# Side-chain swaps in an antibody Fv against glycine cleavage system H protein

The target is the lipoyl-binding domain of glycine cleavage system H protein from Phenylobacterium zucineum.

Target sequence: VATIGITAHAAEQLGDVVFVEVPEVGRQVKAGDAFAVVESVKAASDVYAPVTGEVVEANEALSGAPETVNAEPEAGGWFAKVR

Starting Fv, numbered sequentially along each chain: VH: QVQLQESGPGLVKPSQTLSLTCSFSGFSLDDSSVIVGWIRQPSGKGLEWLAHIRSSGLTKYNPSLKSRLTISKDTSKNQVSLKITSVTAADTAVYFCARKVGEYRGADSWGQGTLVTVSS VL: DIQMTQSTSSLSASVGDRVTITCRASQSISNYLNWYQQKPGKAVKLLIYWASNLESGVPSRFSGSGSGTDYTLTISSLQQEDFATYFCQQGFKAPFTFGQGTKLEIK

In silico complex, binder last:
């Protein structure tokens, strides 16, 4: 099971995150597919799946608290878990 | 200078597939922030969001219609298409395409709409 | 689905009046709230995005406010061209639902 997020560097490059959309649990993804969205006022970025598999968990809390991506990019700021 | 224009069949019989095309100018789907979507309005009623597609190809659908909807894009032609299968009288509406730049924003440019009537 | 309710379907007012239109969400939408203006024969026009940001080219007499579940559109001094139907829309979670609209009419 892989936990997927963006790096601290990518979060810094975006600036303050204002919108996050995480994938639905149960979705099948292929490596290289866009499967999540992260936006700041200065930039929008699709998040691409690094592996092929099924989304088994998604961090729904990010929708109401997108700033978590900046504050904890490698901890609480995770997007999805893929099997 | 941003312009969007819907085209569609005008009249469709029940159970058939409705196909709509949005042709646009003044922007490109090469821009990673661009999103094009479809909204409909039955006569005398409110607006219903149907689907959208991002420049990356990532799509979202209204779950109440998801099994019947397909949105697609042709970046080189500056077009976005919507298909609705198995139409009924409930699908009679004016159909709009609209652009937004960033998910957190609203749709800043709309087409004039195209009426589709489903009649037996 | 997040339901958006505009409690007033029709509102009568005079040129020069201050007008408010309200929109309530069935759950918190974290300020992802847009306001649109619709007139017969015209393209739908975005007025306000992200609850309070004025879209470029929209007159400053329009403003948006609110948070959580309760949002308002205000027209500070109504002009003749402002008679139209106004819709709110949440942009928080698909399906991105609209309110049913408030028609602003000449008194």
């Amino acid at each position: 099971v892989a936990t997927i997020g963006i790096t601290a560097h990518a979060a810094e490059q975006l600036g303050d995150v204002v919108f996050v959309e995480v994938p639905e649990v149960g979705r099948q993804v292929k490596a290289g597919d866009a499967f999540a969205v992260v936006e700041s006022v200065k930039a929008a970025s699709d998040v691409y799946a690094p592996v092929t598999g099924e989304v088994v968990e998604a961090n729904e809390a990010l929708s109401g608290a997108p700033e978590t991506v900046n504050a904890e990019p490698e901890a609480g700021g995770w997007f999805a878990k893929v099997r | 200078q941003v312009q969007l224009q819907e085209s569609g069949p005008g009249l469709v019989k029940p159970s058939q597939t409705l196909s709509l095309t949005c042709s646009f100018s003044g922007f490109s789907l090469d821009d990673s922030s661009v999103i094009v979507g479809w909204i409909r309005q039955p006569s005398g009623k409110g607006l219903e969001w149907l689907a959208h597609i991002r420049s990356s190809g990532l799509t979202k659908y209204n779950p109440s219609l998801k099994s019947r909807l397909t949105i697609s894009k042709d970046t080189s032609k500056n077009q976005v298409s919507l298909k609705i299968t198995s139409v009924t009288a409930a699908d009679t509406a004016v159909y709009f395409c609209a652009r937004k730049v960033g998910e957190y924003r609203g749709a800043d440019s709309w087409g004039q709409g195209t009426l589709v009537t489903v009649s037996s | 689905d997040i339901q958006m309710t505009q409690s007033t379907s029709s509102l009568s007012a005079s040129v020069g009046d201050r007008v408010t239109i309200t929109c309530r969400a069935s759950q918190s939408i974290s300020n992802y709230l847009n306001w649109y203006q619709q007139k017969p024969g015209k393209a739908v026009k975005l007025l306000i995005y992200w609850a309070s940001n004025l879209e470029s080219g929209v007159p400053s007499r329009f403003s948006g406010s609110g948070s959580g579940t309760d949002y308002t559109l205000t027209i500070s001094s109504l002009q003749q061209e402002d008679f139209a139907t106004y819709f709110c829309q949440q942009g928080f979670k698909a399906p991105f639902t609209f309110g049913q609209g408030t028609k602003l009419e000449i008194k």

Every structure and binding outcome here is computed, and nothing has been measured.

## Trial 1: VH S56A

VH S56A, in CDR-H2, leaves predicted binding about unchanged, so the starting design remains the parent, the best design so far. Alanine still rests against target D46 but cannot make serine's hydrogen bond to it, which suggests that this bond contributes little.

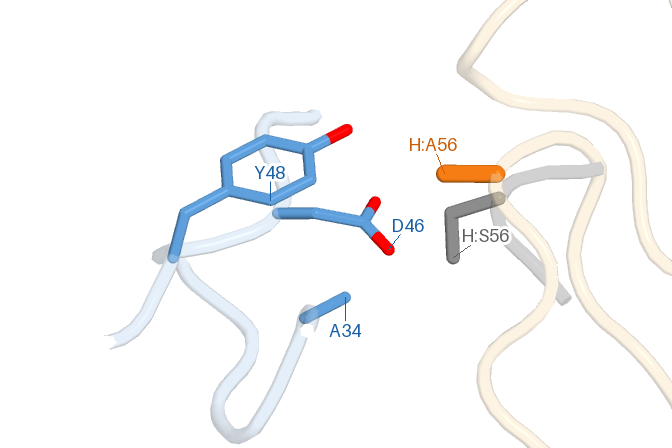
VH S56A, with the old side chain gray, the new one orange, and target A34, D46 and Y48 blue. Throughout, dashed lines are the polar contacts of just the one model drawn; the text follows the consensus of the predictions, so the two can differ.

## Trial 2: VH K60R and E103G

Together, VH K60R in CDR-H2 and E103G in CDR-H3 are predicted to strengthen binding, and both are kept. Lysine pairs only with target E21, whereas arginine forms salt bridges with E21 and E24 and hydrogen-bonds to the V22 backbone. Glycine gives up contact with target F19, but retains the backbone bond to E39 and removes a negative charge near E21. Either swap could suit this acidic patch.

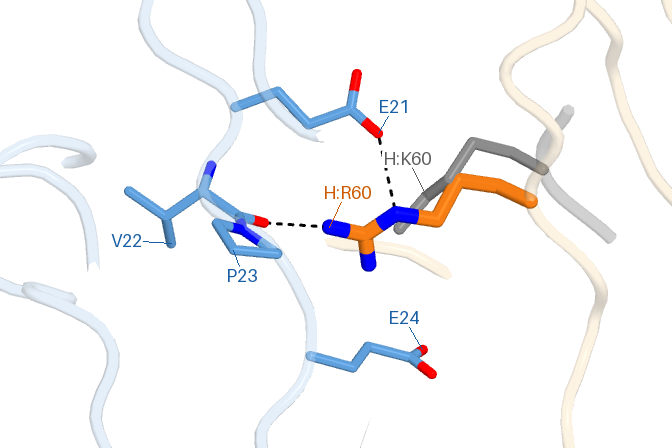
VH K60R beside target E21, V22, P23 and E24.

## Trial 3: VH S33M, H52K and L58N

The modelled interaction gets stronger with VH S33M, H52K and L58N, which all join the parent. In CDR-H1, methionine lies along target K42, A43 and A44, a stretch serine only grazes. In CDR-H2, lysine turns a marginal contact with target E21 into a salt bridge. Asparagine trades leucine's packing against target F35 and A36 for contact with A34 and a hydrogen bond to D46. Each is a plausible contributor, but none is isolated.

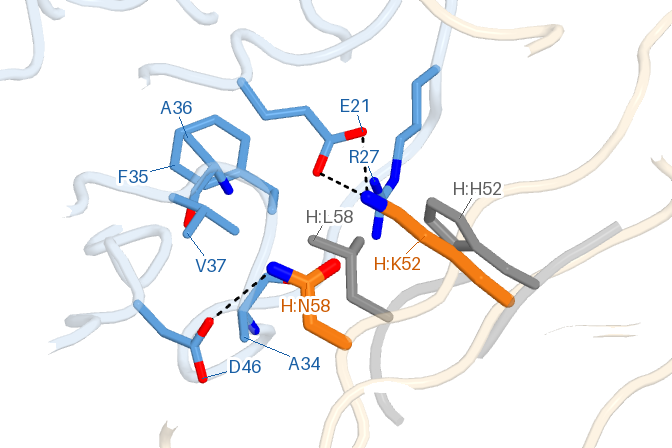
VH L58N and H52K with target residues including E21, A34, F35 and D46.

## Trial 4: VL Y32F

The predicted effect of VL Y32F, in CDR-L1, is neutral, and the parent stands. The ring still meets target F19, while the hydrogen bond to the V18 backbone goes with the hydroxyl. Packing may matter more here than that bond.

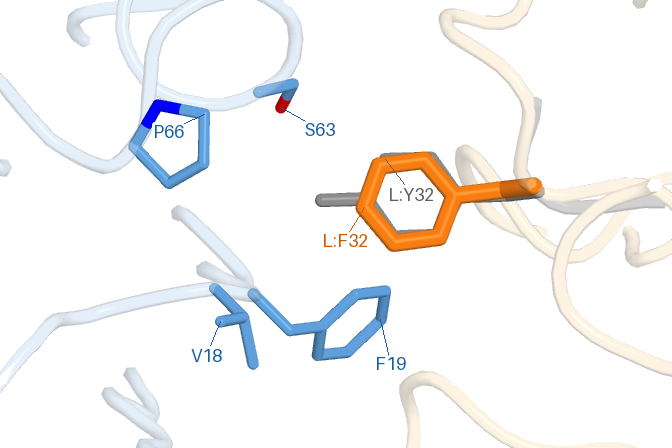
VL Y32F near target V18 and F19.

## Trial 5: VH S32L and VL F92V

Combining VH S32L with VL F92V is predicted to weaken binding, so neither is kept. In CDR-H1, leucine only skims target A44, as serine does. In CDR-L3, the smaller valine holds target S63 but loses G64. Elsewhere, VH N58 lets go of target A34 and D46, so the cost may be partly indirect.

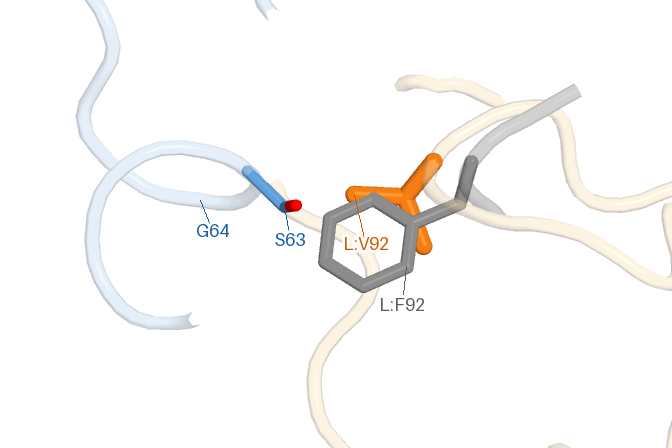
VL F92V next to target S63 and G64.

## Trial 6: VH R60N and VL K93H

VH R60N with VL K93H has a negative predicted effect, and the pair is dropped. The short, neutral asparagine loses arginine's salt bridges to target E21 and E24 and its bond to V22. Histidine in CDR-L3 gains hydrogen bonds to target E60 and S63, apparently too little to compensate.

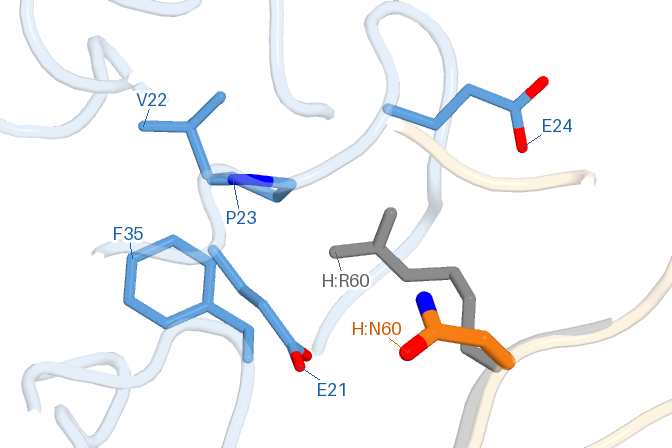
VH R60N with target E21, V22 and E24.

## Trial 7: VL F92N

With VL F92N, the modelled interaction holds about level, and the parent keeps phenylalanine. Asparagine gives up packing against target G64 but stays on S63 and hydrogen-bonds to its backbone, seemingly an even exchange.

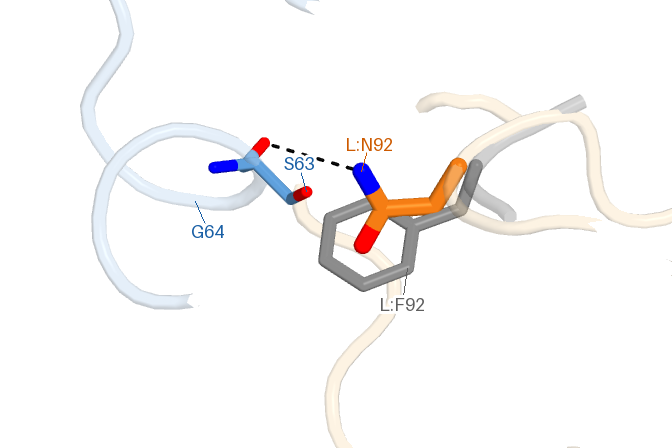
VL F92N alongside target S63 and G64.

## Trial 8: VH G57D and VL S30N

VH G57D and VL S30N are predicted to stabilize the complex slightly, and both carry forward. Where serine in CDR-L1 hardly reaches target G64, asparagine sits against it and hydrogen-bonds to the S63 and G64 backbone. VH position 57 has no lasting target contact before or after, making the VL swap the likelier, though unproven, cause.

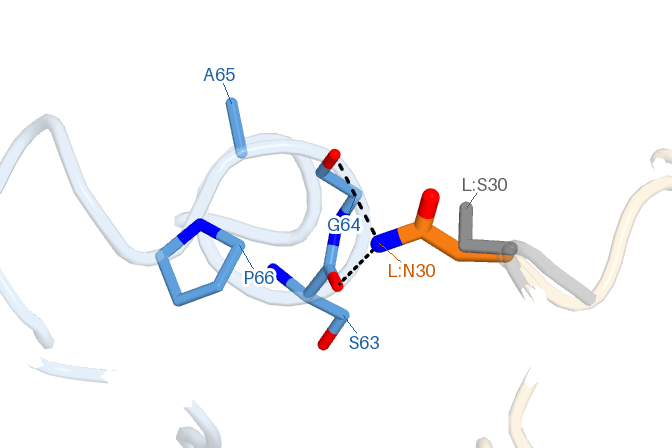
VL S30N beside target S63, G64, A65 and P66.

## Trial 9: VH T59Q and VL Y32H

The modelled interaction gets weaker with VH T59Q and VL Y32H, so the parent stays. VH position 59 only brushes target R27 either way. Histidine keeps contact with target F19 but loses the V18 backbone bond, and VL N30 loses its bond to target S63. Phenylalanine tolerates losing the V18 bond in trial 4, so histidine's smaller, more polar ring may be at fault, though the VH swap cannot be excluded.

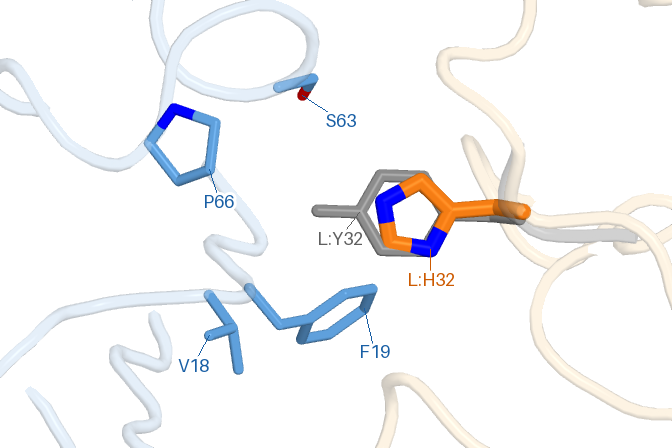
VL Y32H with target V18, F19 and S63.

## Trial 10: VL F96N

VL F96N, in CDR-L3, has a slightly positive predicted effect and enters the parent. Phenylalanine is at the edge of contact with target E21, and asparagine makes no consistent contact. VH R60 gains a hydrogen bond to the target F35 backbone, so the benefit may be indirect.

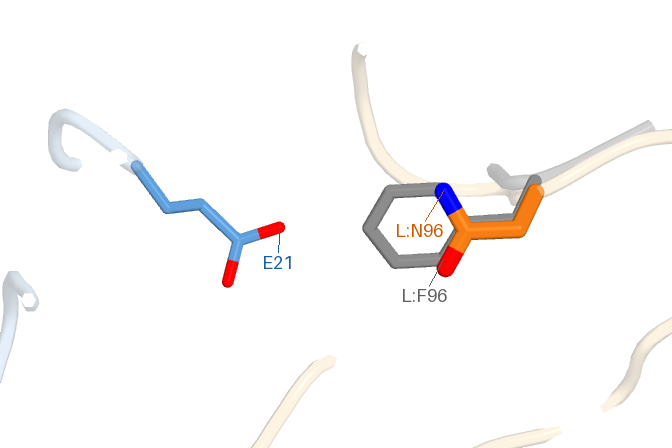
VL F96N and target E21.

## Trial 11: VH R60Y

VH R60Y is predicted to destabilize the complex and is set aside. Tyrosine covers target E21, V22 and P23 and makes backbone hydrogen bonds, but it cannot replace the salt bridges to E21 and E24. Charge seems more valuable here than added packing.

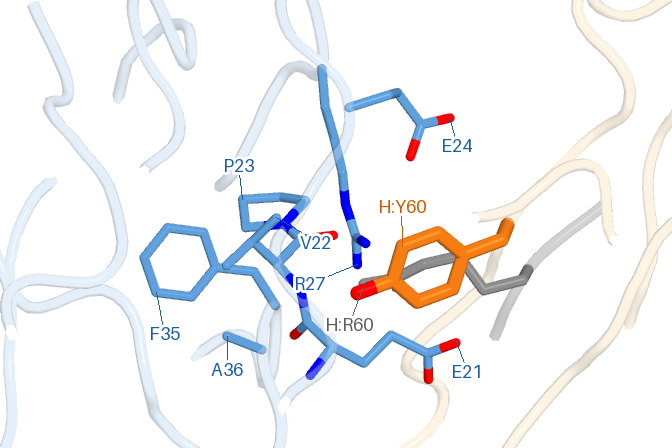
VH R60Y near target E21, V22, P23 and E24.

## Trial 12: VH R60F

For VH R60F, the predicted effect is negative, and arginine stays. The ring touches target E21 but offers neither salt bridges nor hydrogen bonds to the V22 and F35 backbone. A nonpolar group is probably a poor partner for this acidic surface.

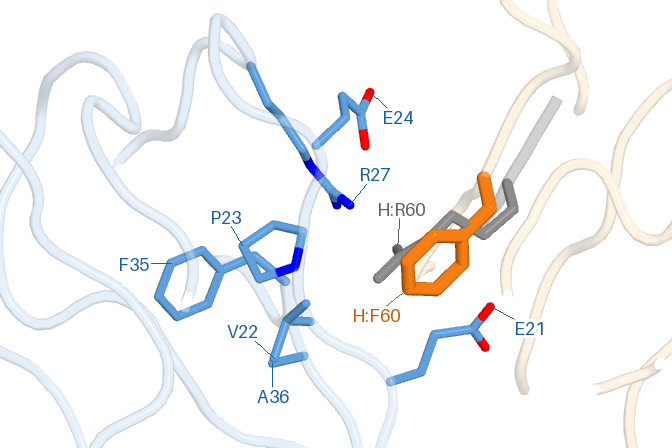
VH R60F with target E21, V22, E24 and F35.

## Trial 13: VH M33Y

VH M33Y makes little difference to predicted binding and is not adopted. Tyrosine keeps target A43 and A44, exchanges K42 for E39, and hydrogen-bonds to the V41 backbone. The site appears to accept either large side chain.

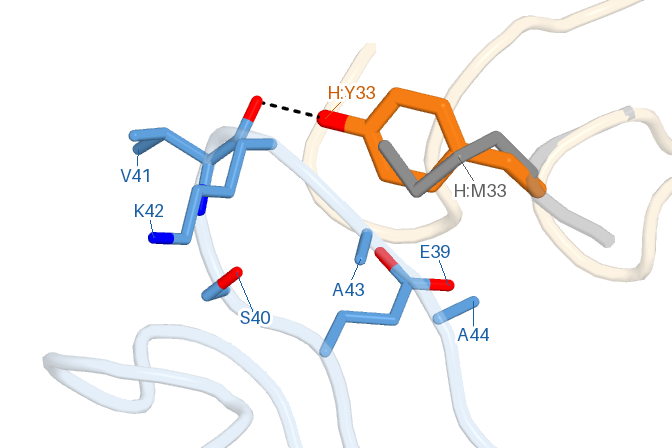
VH M33Y along target E39 through A44.

## Trial 14: VH S56R and VL K93N

Predicted stability is about the same with VH S56R and VL K93N, leaving the parent in place. Arginine loses serine's hydrogen bond to target D46 but lies against both D46 and Y48. Asparagine forfeits the salt bridge that VL K93 now makes with target E60. These changes may cancel, or each may be minor.

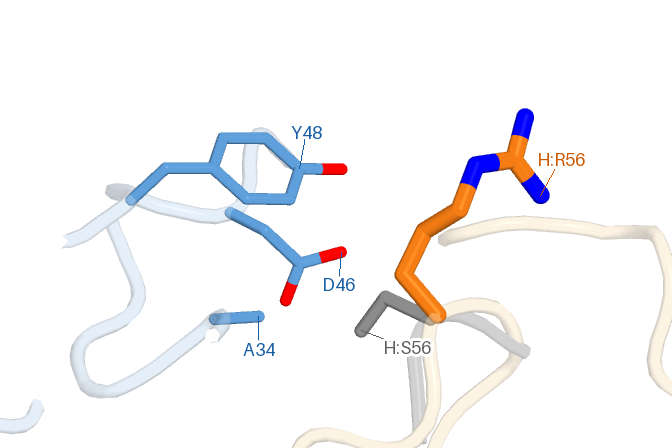
VH S56R beside target A34, D46 and Y48.

## Trial 15: VH M33L and N58S

VH M33L and N58S together are predicted to weaken binding and are discarded. Leucine preserves methionine's contacts and adds target E39. Serine, however, loses what asparagine provides in this parent: packing against target A34 and F35, and hydrogen bonds to D46 and the A36 backbone. That loss is the likelier cause.

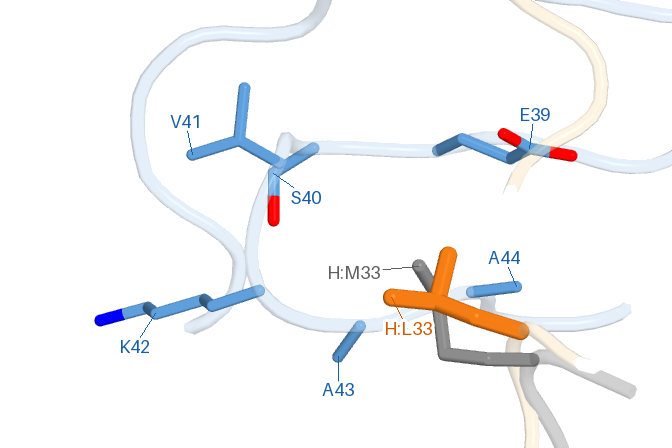
VH M33L with target E39, K42, A43 and A44.

## Trial 16: VH S32D, M33Y and N58S

With VH S32D, M33Y and N58S, the modelled interaction gets much weaker, and none is kept. Aspartate loses the bond that VH S32 now makes to the target A44 backbone, and VH S58 again lacks asparagine's hydrogen bonds. Tyrosine still meets target A43 and A44 and is neutral alone, so suspicion falls on the other swaps or the combination.

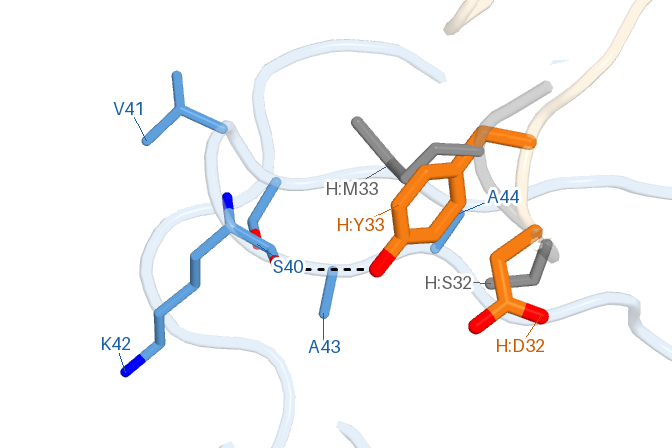
VH M33Y and S32D near target K42, A43 and A44.

## Trial 17: VH R60N

On its own, VH R60N is predicted to destabilize the complex, so the parent is retained. Arginine's salt bridges and backbone bonds give way to a faint contact with target E21. This supports the reading that the same swap is costly in trial 6.

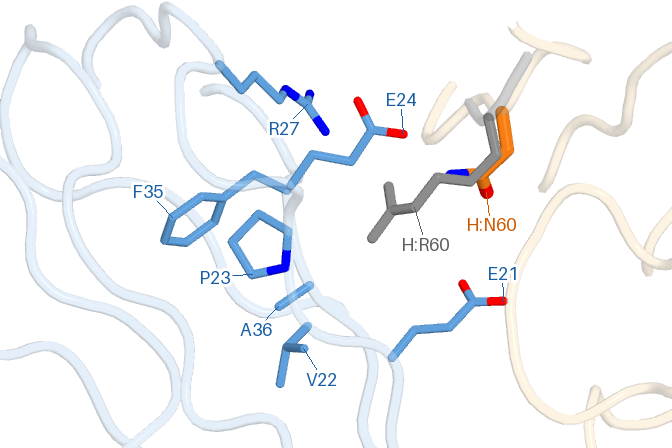
VH R60N beside target E21, V22, E24 and F35.

## Trial 18: VH R60H and VL G91F

The predicted effect of VH R60H with VL G91F is strongly negative, and both are dropped. Histidine hydrogen-bonds to target E21 but makes neither salt bridge. Phenylalanine in CDR-L3 adds packing against target F19, while VH N58 loses its bonds to target A36 and D46. The drop exceeds those for lone VH R60 swaps, so bulk in place of glycine may also disturb the fit.

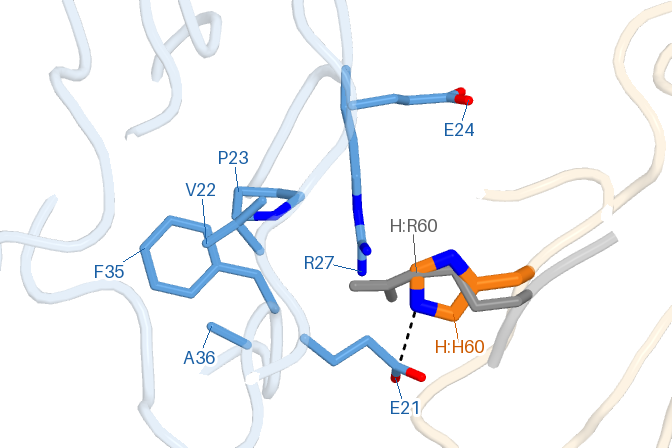
VH R60H with target E21, E24, F35 and A36.

## Trial 19: VH S32D, VH M33Y and VL Y32F

VH S32D, VH M33Y and VL Y32F are predicted to weaken binding greatly, and the parent stands. Aspartate again has no stable target contact, and VH N58 loses its hydrogen bonds. Tyrosine keeps target A43 and A44, while phenylalanine keeps F19 without the V18 bond. Both aromatic swaps are neutral separately, which points to aspartate, perhaps repelled by this acidic target, or to the combination.

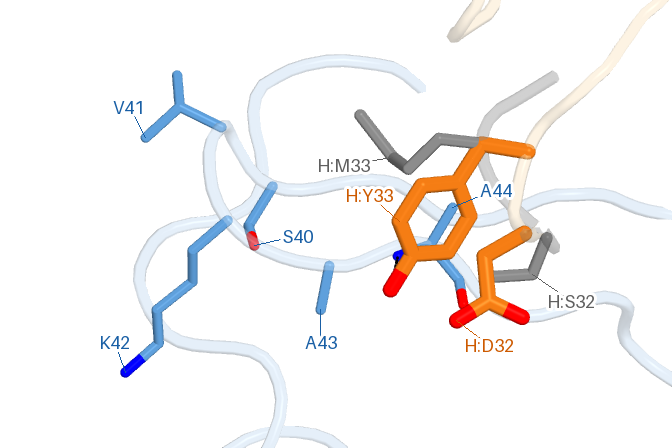
VH M33Y and S32D along target S40 through A44.

## The final design

The best design is the parent from trial 10, predicted to bind far more strongly than the start. It carries VH S33M, H52K, G57D, L58N, K60R and E103G, with VL S30N and F96N.

Final sequence: VH: QVQLQESGPGLVKPSQTLSLTCSFSGFSLDDSMVIVGWIRQPSGKGLEWLAKIRSSDNTRYNPSLKSRLTISKDTSKNQVSLKITSVTAADTAVYFCARKVGGYRGADSWGQGTLVTVSS VL: DIQMTQSTSSLSASVGDRVTITCRASQSINNYLNWYQQKPGKAVKLLIYWASNLESGVPSRFSGSGSGTDYTLTISSLQQEDFATYFCQQGFKAPNTFGQGTKLEIK

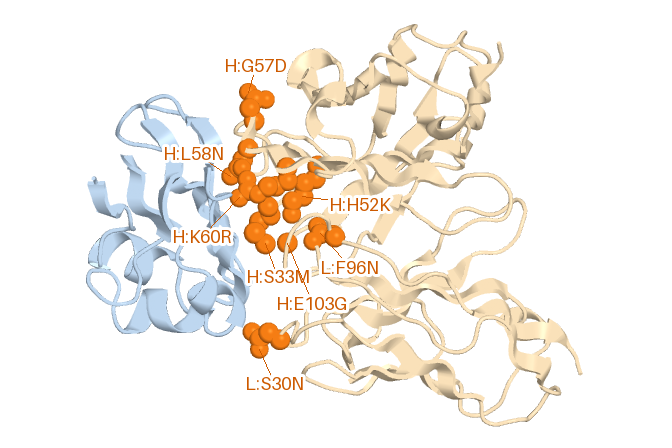
The whole final complex, with the target pale blue, the binder pale orange and side chains that differ from the start as orange spheres.

## What this target wants from a binder

The predictions favor positive charge in CDR-H2 facing the target's glutamates: VH K52 at E21, VH R54 at E39, and VH R60 across E21 and E24. Arginine at VH 60 has the firmest support, since tyrosine, phenylalanine and asparagine each weaken modelled binding on their own.

They also favor neutral hydrogen-bonding side chains at VH S32, VH N58 and VL N30, although that evidence comes from combined swaps. Methionine or tyrosine suits VH 33, against target A43 and A44. VH Y104, VL Y32 and VL W50 cover the hydrophobic patch around target V18 and F19; of these, only VL 32 is varied, and it also accepts phenylalanine. VH 56 and VL 92 tolerate some change.

The predictions argue against replacing VH R60 and, less certainly, against acidic residues at VH 32 or 103, serine at VH 58, histidine at VL 32, valine at VL 92 and a bulky ring at VL 91.